User: The target is glia maturation factor: MSQSPEVCDVDEALVAKLKAFRFRKATNNAAIIMKIDMNKQLVVLDEELEDISLDDLRNELPEQQPRYPFGFPCYQHHHGDGRVSYPLIFIFSSPCDCKPVMQMMYAGSKLRLVKTLNLTKVFEVRDTEELTEEWLKDKLSLFT
The starting nanobody, numbered sequentially along its chain, is: EVQLVESGGGLVQAGGSLRLSCVASGIPVSTHFIAWYRQPPGNERDWVATIEKDATDYADSVKGRFTVSRDNAKNTLYLQMNSLEPEDTATYYCWDGFTKIWGQGTLVTVSS

Predicted complex (target, then binder):
């Protein structure tokens, strides 16, 4: 059985950091930005951000390179049974101005990252200007 | 079995040109994510260029001087290297991103 094409593996230190981030007890809005290290063919840590909103993230993301921001535990998701949760959000930022081979390399590496971390709230943007709280609220409303 | 075999390396004067080949077997170069890397003496491998289908990208240090292309009938990738500089001296490898297979490398030496 052939596997889906997966280009980059995930750096082991990054996996450990993401697991620690997932179980952090702090309640502030925070995020980890991940990138591909072309020389090592690995998904690696780019930046750790504290006290940052989704709107502020737009200013931190490059417009000519893809990135994988992950976090933002302060945004609500309303379940169909009335429960409210605060999910961790994964975003694939793949702006239109990026070089096509870089977009493909990130797209091909995303699946491994999603599987390794068992991510469920996975979204994609093609323009960093789309990253707004309204956009996220709309995306989350599609889950029950 | 997947194999990648590089050739075309050699000694060249600064300002000169070389064309490297990467012959693939067991995979189609036409649909795979394939890249050129180079390893300068005593250093780690550096990314040089990538091709997937018709899309290409290059490291800043080689932009405008190096061109990657392919011949699907021969299942071969090429790296045309122009305006060579001594810092281009390295063993050049091709790499298939889908299978993670490396070639054995071909040495390029650029003398001043």
């Amino acid at each position: 059985m052939s596997q889906s094409p997966e280009v980059c593996d995930v750096d082991e230190a990054l996996v450990a950091k993401l697991k620690a981030f997932r179980f952090r007890k702090a309640t502030n809005n925070a995020a980890i930005i991940m990138k591909i290290d072309m020389n090592k063919q690995l998904v690696v840590l780019d930046e750790e951000l504290e006290d940052i909103s989704l709107d502020d993230l737009r200013n931190e993301l490059p417009e000519q390179q893809p990135r994988y921001p992950f976090g933002f535990p302060c945004y609500q998701h309303h379940h169909g049974d009335g429960r409210v949760s605060y999910p961790l959000i994964f975003i694939f930022s793949s702006p239109c101005d990026c070089k096509p081979v870089m977009q493909m390399m990130y797209a091909g590496s995303k699946l491994r990252l999603v599987k390794t971390l068992n991510l469920t709230k996975v979204f994609e943007v093609r323009d960093t200007e789309e990253l707004t709280e309204e956009w996220l609220k709309d995306k989350l409303s599609l889950f029950t | 079995e997947v194999q990648l075999v590089e050739s075309g390396g050699g000694l060249v004067q600064a300002g000169g040109s070389l064309r490297l080949s990467c012959v693939a077997s067991g995979i189609p170069v036409s649909t795979h994510f394939i890249a050129w890397y180079r390893q300068p003496p005593g250093n780690e491998r550096d990314w040089v260029a990538t091709i997937e289908k018709d899309a290409t990208d290059y490291a800043d240090s080689v932009k405008g001087r190096f061109t990657v292309s392919r011949d699907n009938a021969k299942n071969t990738l090429y790296l045309q290297m122009n305006s060579l500089e001594p810092e281009d001296t390295a063993t050049y490898y091709c790499w298939d991103g889908f299978t993670k297979i490396w070639g054995q490398g071909t040495l390029v030496t650029v003398s001043s």
All structures and binding outcomes here are computed predictions, not measurements.

Which direction does binding move with F98L?

Model: Sharply downward, in the prediction. The binder's Phe98, in CDR3, rests against Pro5 and Val7 in a loop near the target's N-terminus. With leucine there, no reliable binding arrangement emerges. Leucine is hydrophobic too, so the broad, flat ring may be what suits this patch. The starting design remains the reference.

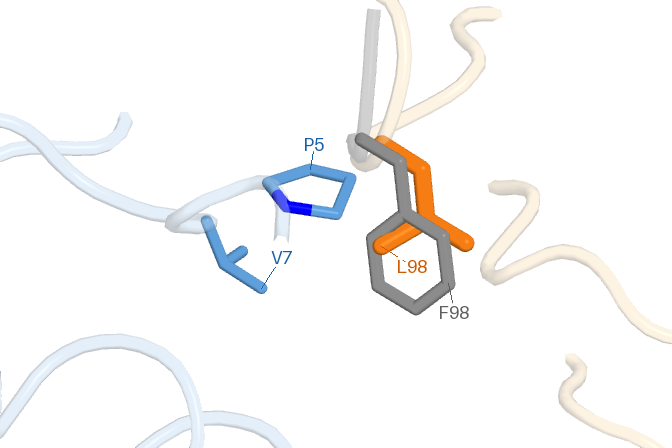
F98L beside the target's Pro5 and Val7, with the old side chain in gray, the new one in orange and target residues in blue. Only one of the repeated predictions is pictured each time, with dashes for its possible hydrogen bonds; only those that persist from model to model count as bonds in the text.

User: Does T31E+T56S hurt the nanobody's binding?

Model: No, it is predicted to help. Position 31, in CDR1, makes no lasting contact as either threonine or glutamate. Position 56, in CDR2, only grazes the target's Val101 before and after, but the neighboring binder residue Ala55 now settles against Val101. Removing threonine's methyl group may let the loop sit closer, though neither change can be credited alone. Both go into the new reference.

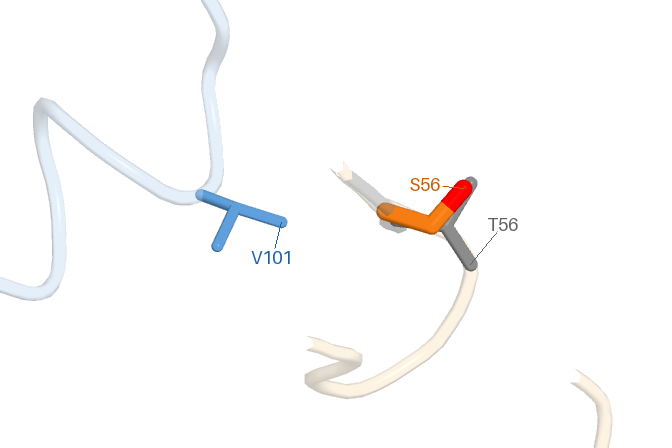
T56S with the target's Val101.

User: Does K100G reduce binding to the target?

Model: Yes, it greatly reduces predicted binding. Lys100, in the binder's CDR3, lies along the target's Val7 and hydrogen-bonds to its backbone. The glycine variant has no trustworthy modelled position on the target. Glycine removes both the carbon chain and the amino group, and it may also make the loop floppier. Lys100 stays.

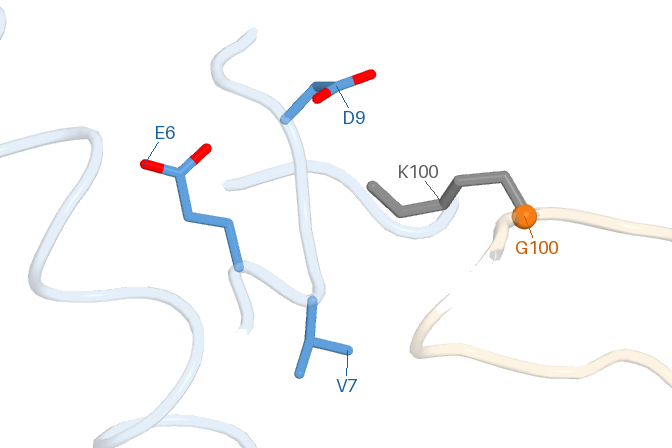
K100G overlaid on the reference pose, with the target's Glu6, Val7 and Asp9.

User: Any binding benefit from S56R?

Model: None; it is a predicted liability. Arginine, like serine, only brushes the target's Val101. Meanwhile the binder's Ala55 loses its contact with that valine, and its Asp57 picks one up. The long, charged side chain seems to disturb CDR2 without finding a partner of its own, so the reference keeps Ser56.

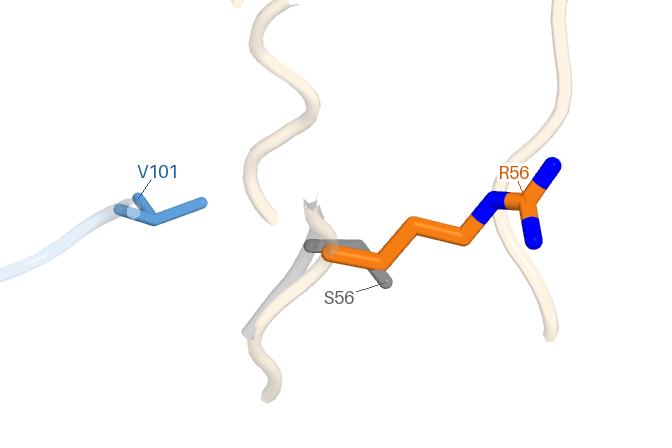
S56R with the target's Val101.

User: Before I put A55S on the order sheet, tell me: does it hurt binding to the target?

Model: No, the prediction is that it helps. Ala55, in CDR2, touches the target's Val101. Serine keeps that contact, extends to Pro100 and hydrogen-bonds to the backbone of Val101. These target residues begin a helix, where backbone groups often lack partners, which plausibly suits a small hydroxyl.

Elsewhere, the binder's Glu52 shifts from the target's Met104 to Val101, and its Trp102 leaves the target's Gln41. Ser55 joins the reference.

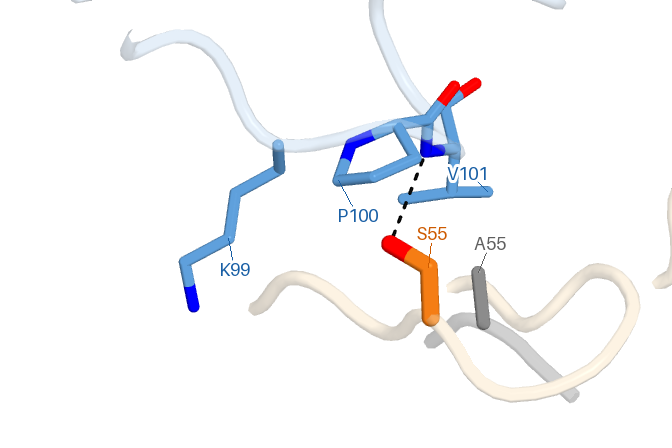
A55S with the target's Lys99, Pro100 and Val101.

User: Is binding to the target diminished in the F33P+F98Y variant?

Model: Yes, severely diminished in the prediction. In the reference, Phe33 of CDR1 leans on the target's Met105, while Phe98 covers the target's Pro5 and Val7. The variant yields no convincing complex. Proline removes a ring and constrains the backbone, and tyrosine brings a hydroxyl to a nonpolar patch. Either or both could be responsible, and neither is kept.

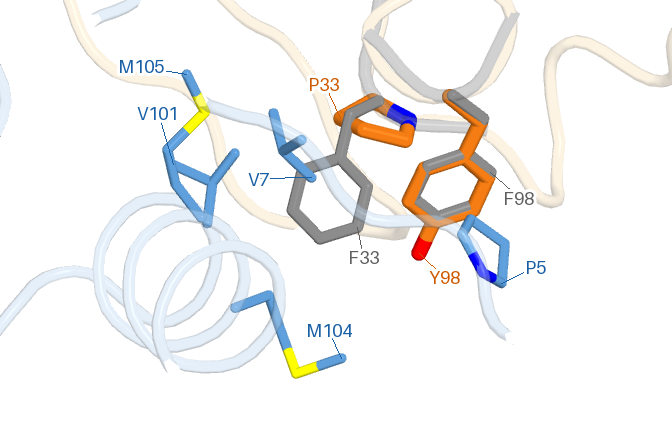
F33P+F98Y overlaid on the reference pose, with the target's Pro5, Val7, Val101, Met104 and Met105.

User: Which way does binding go with D57V?

Model: Steeply downward, as modelled. Asp57, in CDR2, sits against the target's Lys99 and Met102, and in the starting design it forms a salt bridge with that lysine. With valine, the nanobody docks differently, and position 57 meets the target's Pro5, Pro100, Val101 and Met104. Those hydrophobic contacts belong to a poorer arrangement. A negative charge near Lys99 may help hold the original one, and Asp57 stays.

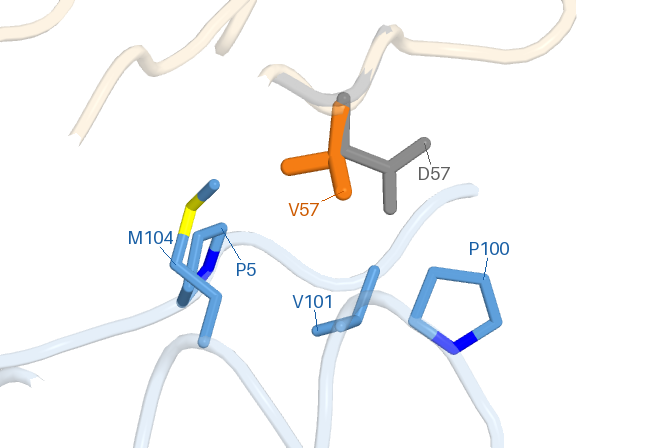
D57V with the reference binder overlaid on the variant's pose, showing the target's Pro5, Pro100, Val101 and Met104.

User: Does I51L+W95I hurt binding?

Model: Yes, it is predicted to hurt badly. The binder's Ile51, in CDR2, hardly reaches the target's Val101, whereas Trp95, in CDR3, rests against the target's Gln41. After the changes, the nanobody has no dependable placement. Losing tryptophan's large surface is a plausible cause, but leucine could also alter how CDR2 is supported, and the effects cannot be separated. The reference is unchanged.

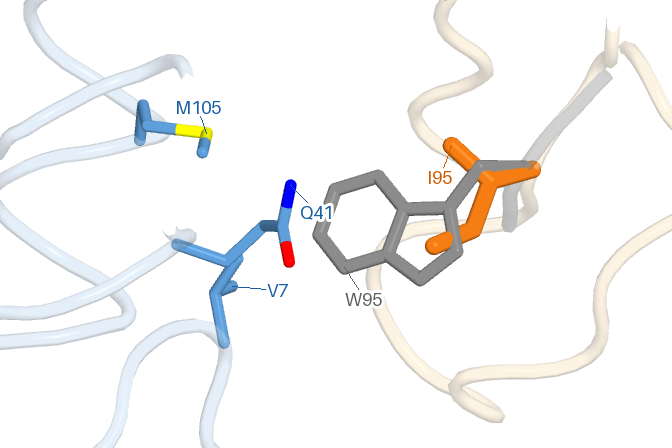
W95I overlaid on the reference pose, with the target's Val7, Gln41 and Met105.

User: Does D57Q reduce binding to the target?

Model: Yes, predicted binding falls. Glutamine keeps aspartate's contact with the target's Met102 but loses the one with Lys99. The binder's Ser56 gains a backbone hydrogen bond to Lys99 and its Trp102 returns to the target's Gln41, while its Trp47 loses Met102. As with valine, removing the charge near Lys99 may be the cost, although glutamine's extra length could matter too. Asp57 is retained.

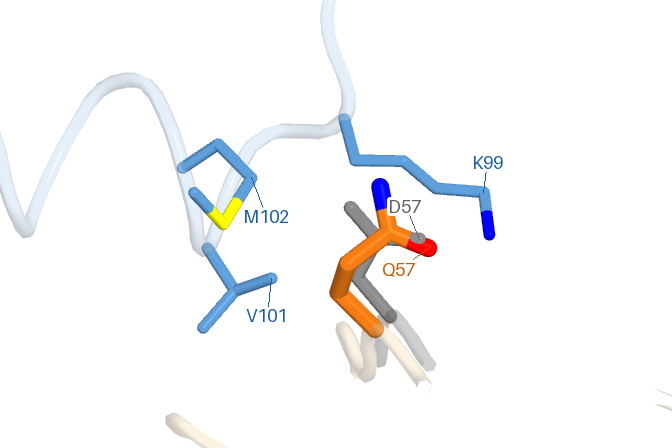
D57Q with the target's Lys99, Val101 and Met102.

User: Is there any binding benefit from G97R?

Model: None. It is a major liability in the prediction. Gly97, in the binder's CDR3, just skims the target's Glu6 and Val7. Arginine might seem a good partner for that glutamate, yet no credible bound structure results. There may be no room for it, or the loop may need a backbone shape that glycine adopts easily. Gly97 stays.

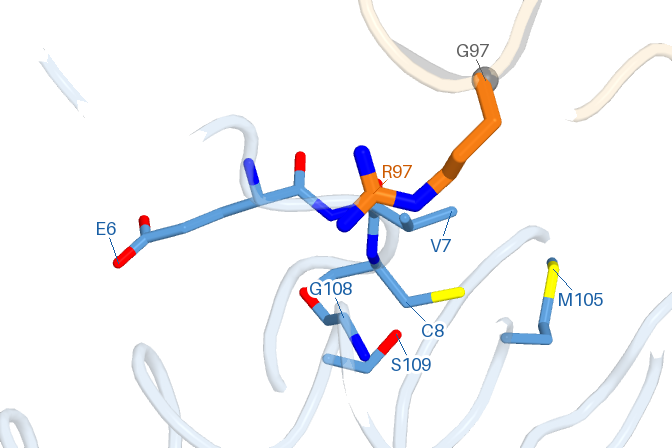
G97R overlaid on the reference pose, with the target's Glu6, Val7, Cys8, Met105, Gly108 and Ser109.

User: Before I order G97Q, does it hurt binding?

Model: Yes, predicted binding suffers heavily. The nanobody moves to a different arrangement, in which Gln97 touches the target's Phe72 and hydrogen-bonds to the backbone of Tyr86, instead of passing by Glu6 and Val7. Since neutral glutamine and charged arginine both fare poorly, bulk or backbone shape is a likelier explanation than charge. The reference keeps glycine.

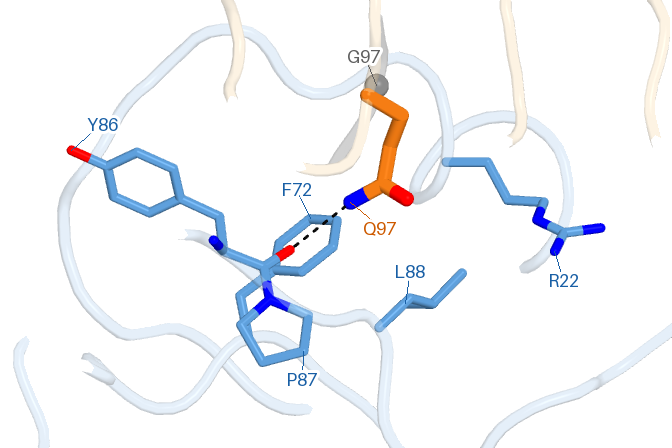
G97Q with the reference binder overlaid on the variant's pose, showing the target's Arg22, Phe72, Tyr86, Pro87 and Leu88.

User: Is binding diminished in the S56K variant?

Model: Yes, it is predicted to be weaker. Serine and lysine both make only glancing contact with the target's Lys99 and Val101, so the contacts do not explain the drop. Arginine also loses here, which suggests that a long, positive side chain is unwelcome near the target's Lys99. Ser56 remains.

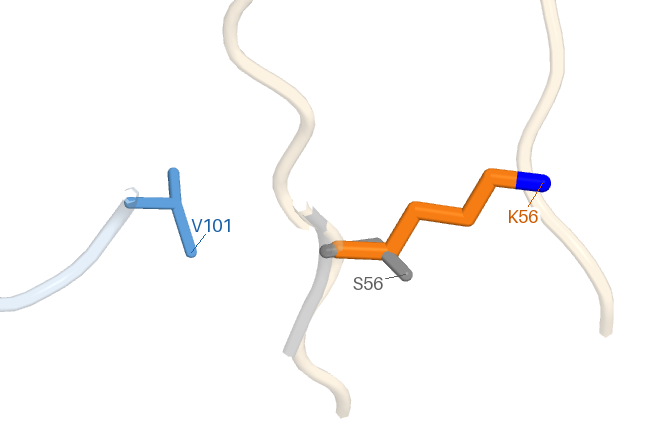
S56K with the target's Val101.

User: Which direction does D57W take binding?

Model: Far downward, by prediction. Where the binder's Asp57 fits against the target's Lys99 and Met102, tryptophan leaves no well-defined complex. It removes the charge and adds considerable bulk. Valine, glutamine and tryptophan differ widely in shape, yet all do worse, consistent with a preference for a short, acidic side chain. Asp57 stays in the reference.

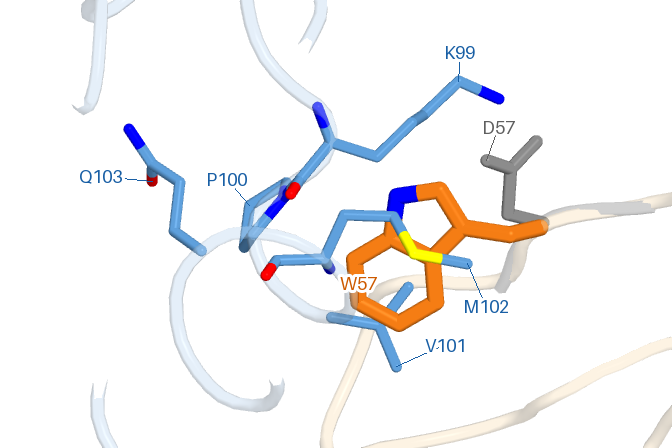
D57W overlaid on the reference pose, with the target's Lys99, Pro100, Val101, Met102 and Gln103.

User: Does F33K+S55T hurt the nanobody's binding?

Model: Yes, the predicted damage is large. In the reference, Phe33 contacts the target's Met105, and Ser55 nestles against the target's Pro100 and Val101 with its hydrogen bond. The variant cannot be placed with any certainty. Lysine brings a charge to a hydrophobic surface, while threonine keeps the hydroxyl but adds a methyl that may crowd the helix. The blame cannot be assigned to either, and both are dropped.

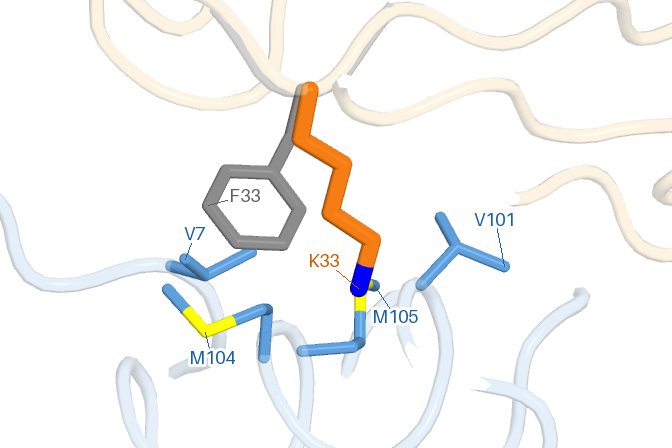
F33K overlaid on the reference pose, with the target's Val7, Val101, Met104 and Met105.

User: Does K100R reduce binding to the target?

Model: Yes, the prediction shows a reduction. In the current reference, Lys100 hydrogen-bonds to the backbone of the target's Glu6 and Val7 and lies along Val7. Arginine keeps the Glu6 bond and gains a salt bridge with the target's Asp9, but it loses its hold on Val7 and sits near the target's positively charged Arg112.

The binder's Phe33 gains contact with Val7, and its Trp102 with the target's Gln41, without making up the difference. Together with the glycine result, this suggests that lysine's fit along Val7 matters more than charge alone. Lys100 is kept.

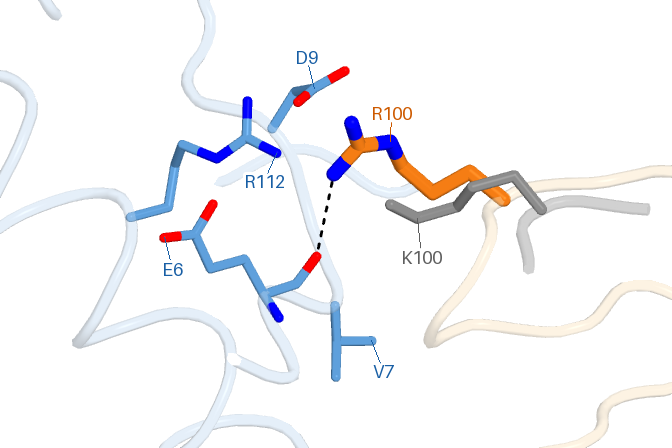
K100R with the target's Glu6, Val7, Asp9 and Arg112.

User: Any binding benefit from E52Y?

Model: Yes, a predicted benefit. Glu52, in CDR2, touches the target's Val101. Tyrosine spans both Val101 and Met104, and the binder's Phe98 now reaches Met104 as well. An aromatic ring probably suits this nonpolar helix face better than a carboxylate, which is costly to shield from water. This variant becomes the reference.

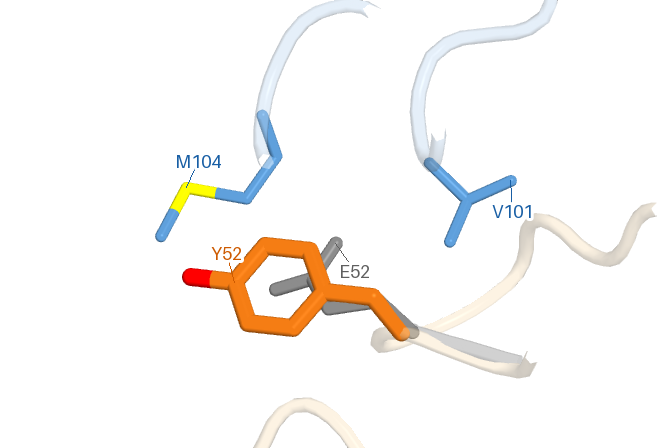
E52Y with the target's Val101 and Met104.

User: Before P28I+I34M goes on the order sheet, does it hurt binding?

Model: No, it is predicted to be essentially neutral. Both positions lie in CDR1, and neither holds a stable contact with the target before or after. The binder's Thr50 and Tyr52 lose contact with the target's Val101, and its Phe98 with Met104. The contacts do not explain why those losses cost so little. With no clear gain, the reference stands.

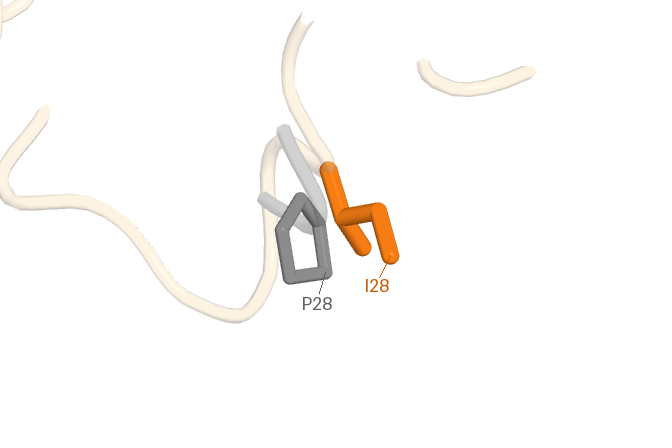
P28I, with no target residue close enough to be drawn.

User: Which design comes out best overall?

Model: The one carrying T31E+E52Y+A55S+T56S. Its predicted binding is far better than the starting design's, and its interface is modelled with confidence.

Its sequence is: EVQLVESGGGLVQAGGSLRLSCVASGIPVSEHFIAWYRQPPGNERDWVATIYKDSSDYADSVKGRFTVSRDNAKNTLYLQMNSLEPEDTATYYCWDGFTKIWGQGTLVTVSS

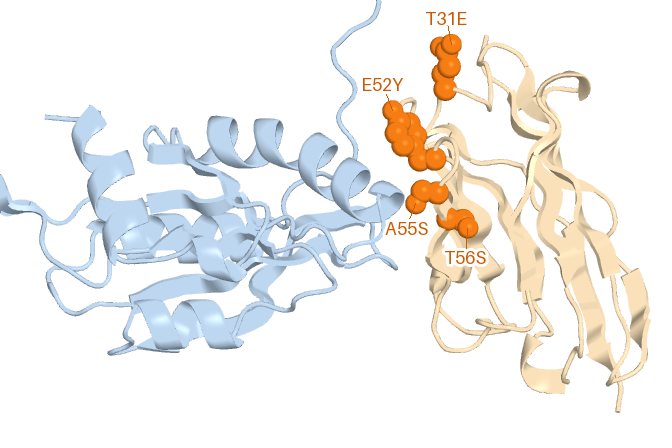
The whole final complex, with the target in pale blue, the binder in pale orange and side chains that differ from the start as orange spheres.

User: What does this target want from a binder?

Model: The predictions favor aromatic cover for the target's helix face at Val101, Met104 and Met105, supplied by the binder's Phe33, Tyr52 and Phe98, with Thr50 alongside. At the start of that helix, they favor a small hydroxyl at binder position 55 to bond with the backbone of Val101, a small neutral residue at 56, and aspartate at 57 beside the target's Lys99 and Met102.

Along the target's Pro5, Glu6 and Val7, they favor glycine at binder position 97, phenylalanine at 98 and lysine at 100, the lysine bonding to the backbone despite the nearby target Arg112.

The framework residues Tyr37 and Trp47 engage the target's Met38 and Asn39, and Tyr37 and Trp95 meet its Gln41. Tyr37 and Trp47 are never varied, and Phe33 and Trp95 change only in pairs, so their individual importance is less certain.

The predictions argue against long positive side chains at binder position 56, losing the acid at 57, adding bulk at 97, trading the ring at 98 for leucine, and replacing Lys100, even with arginine.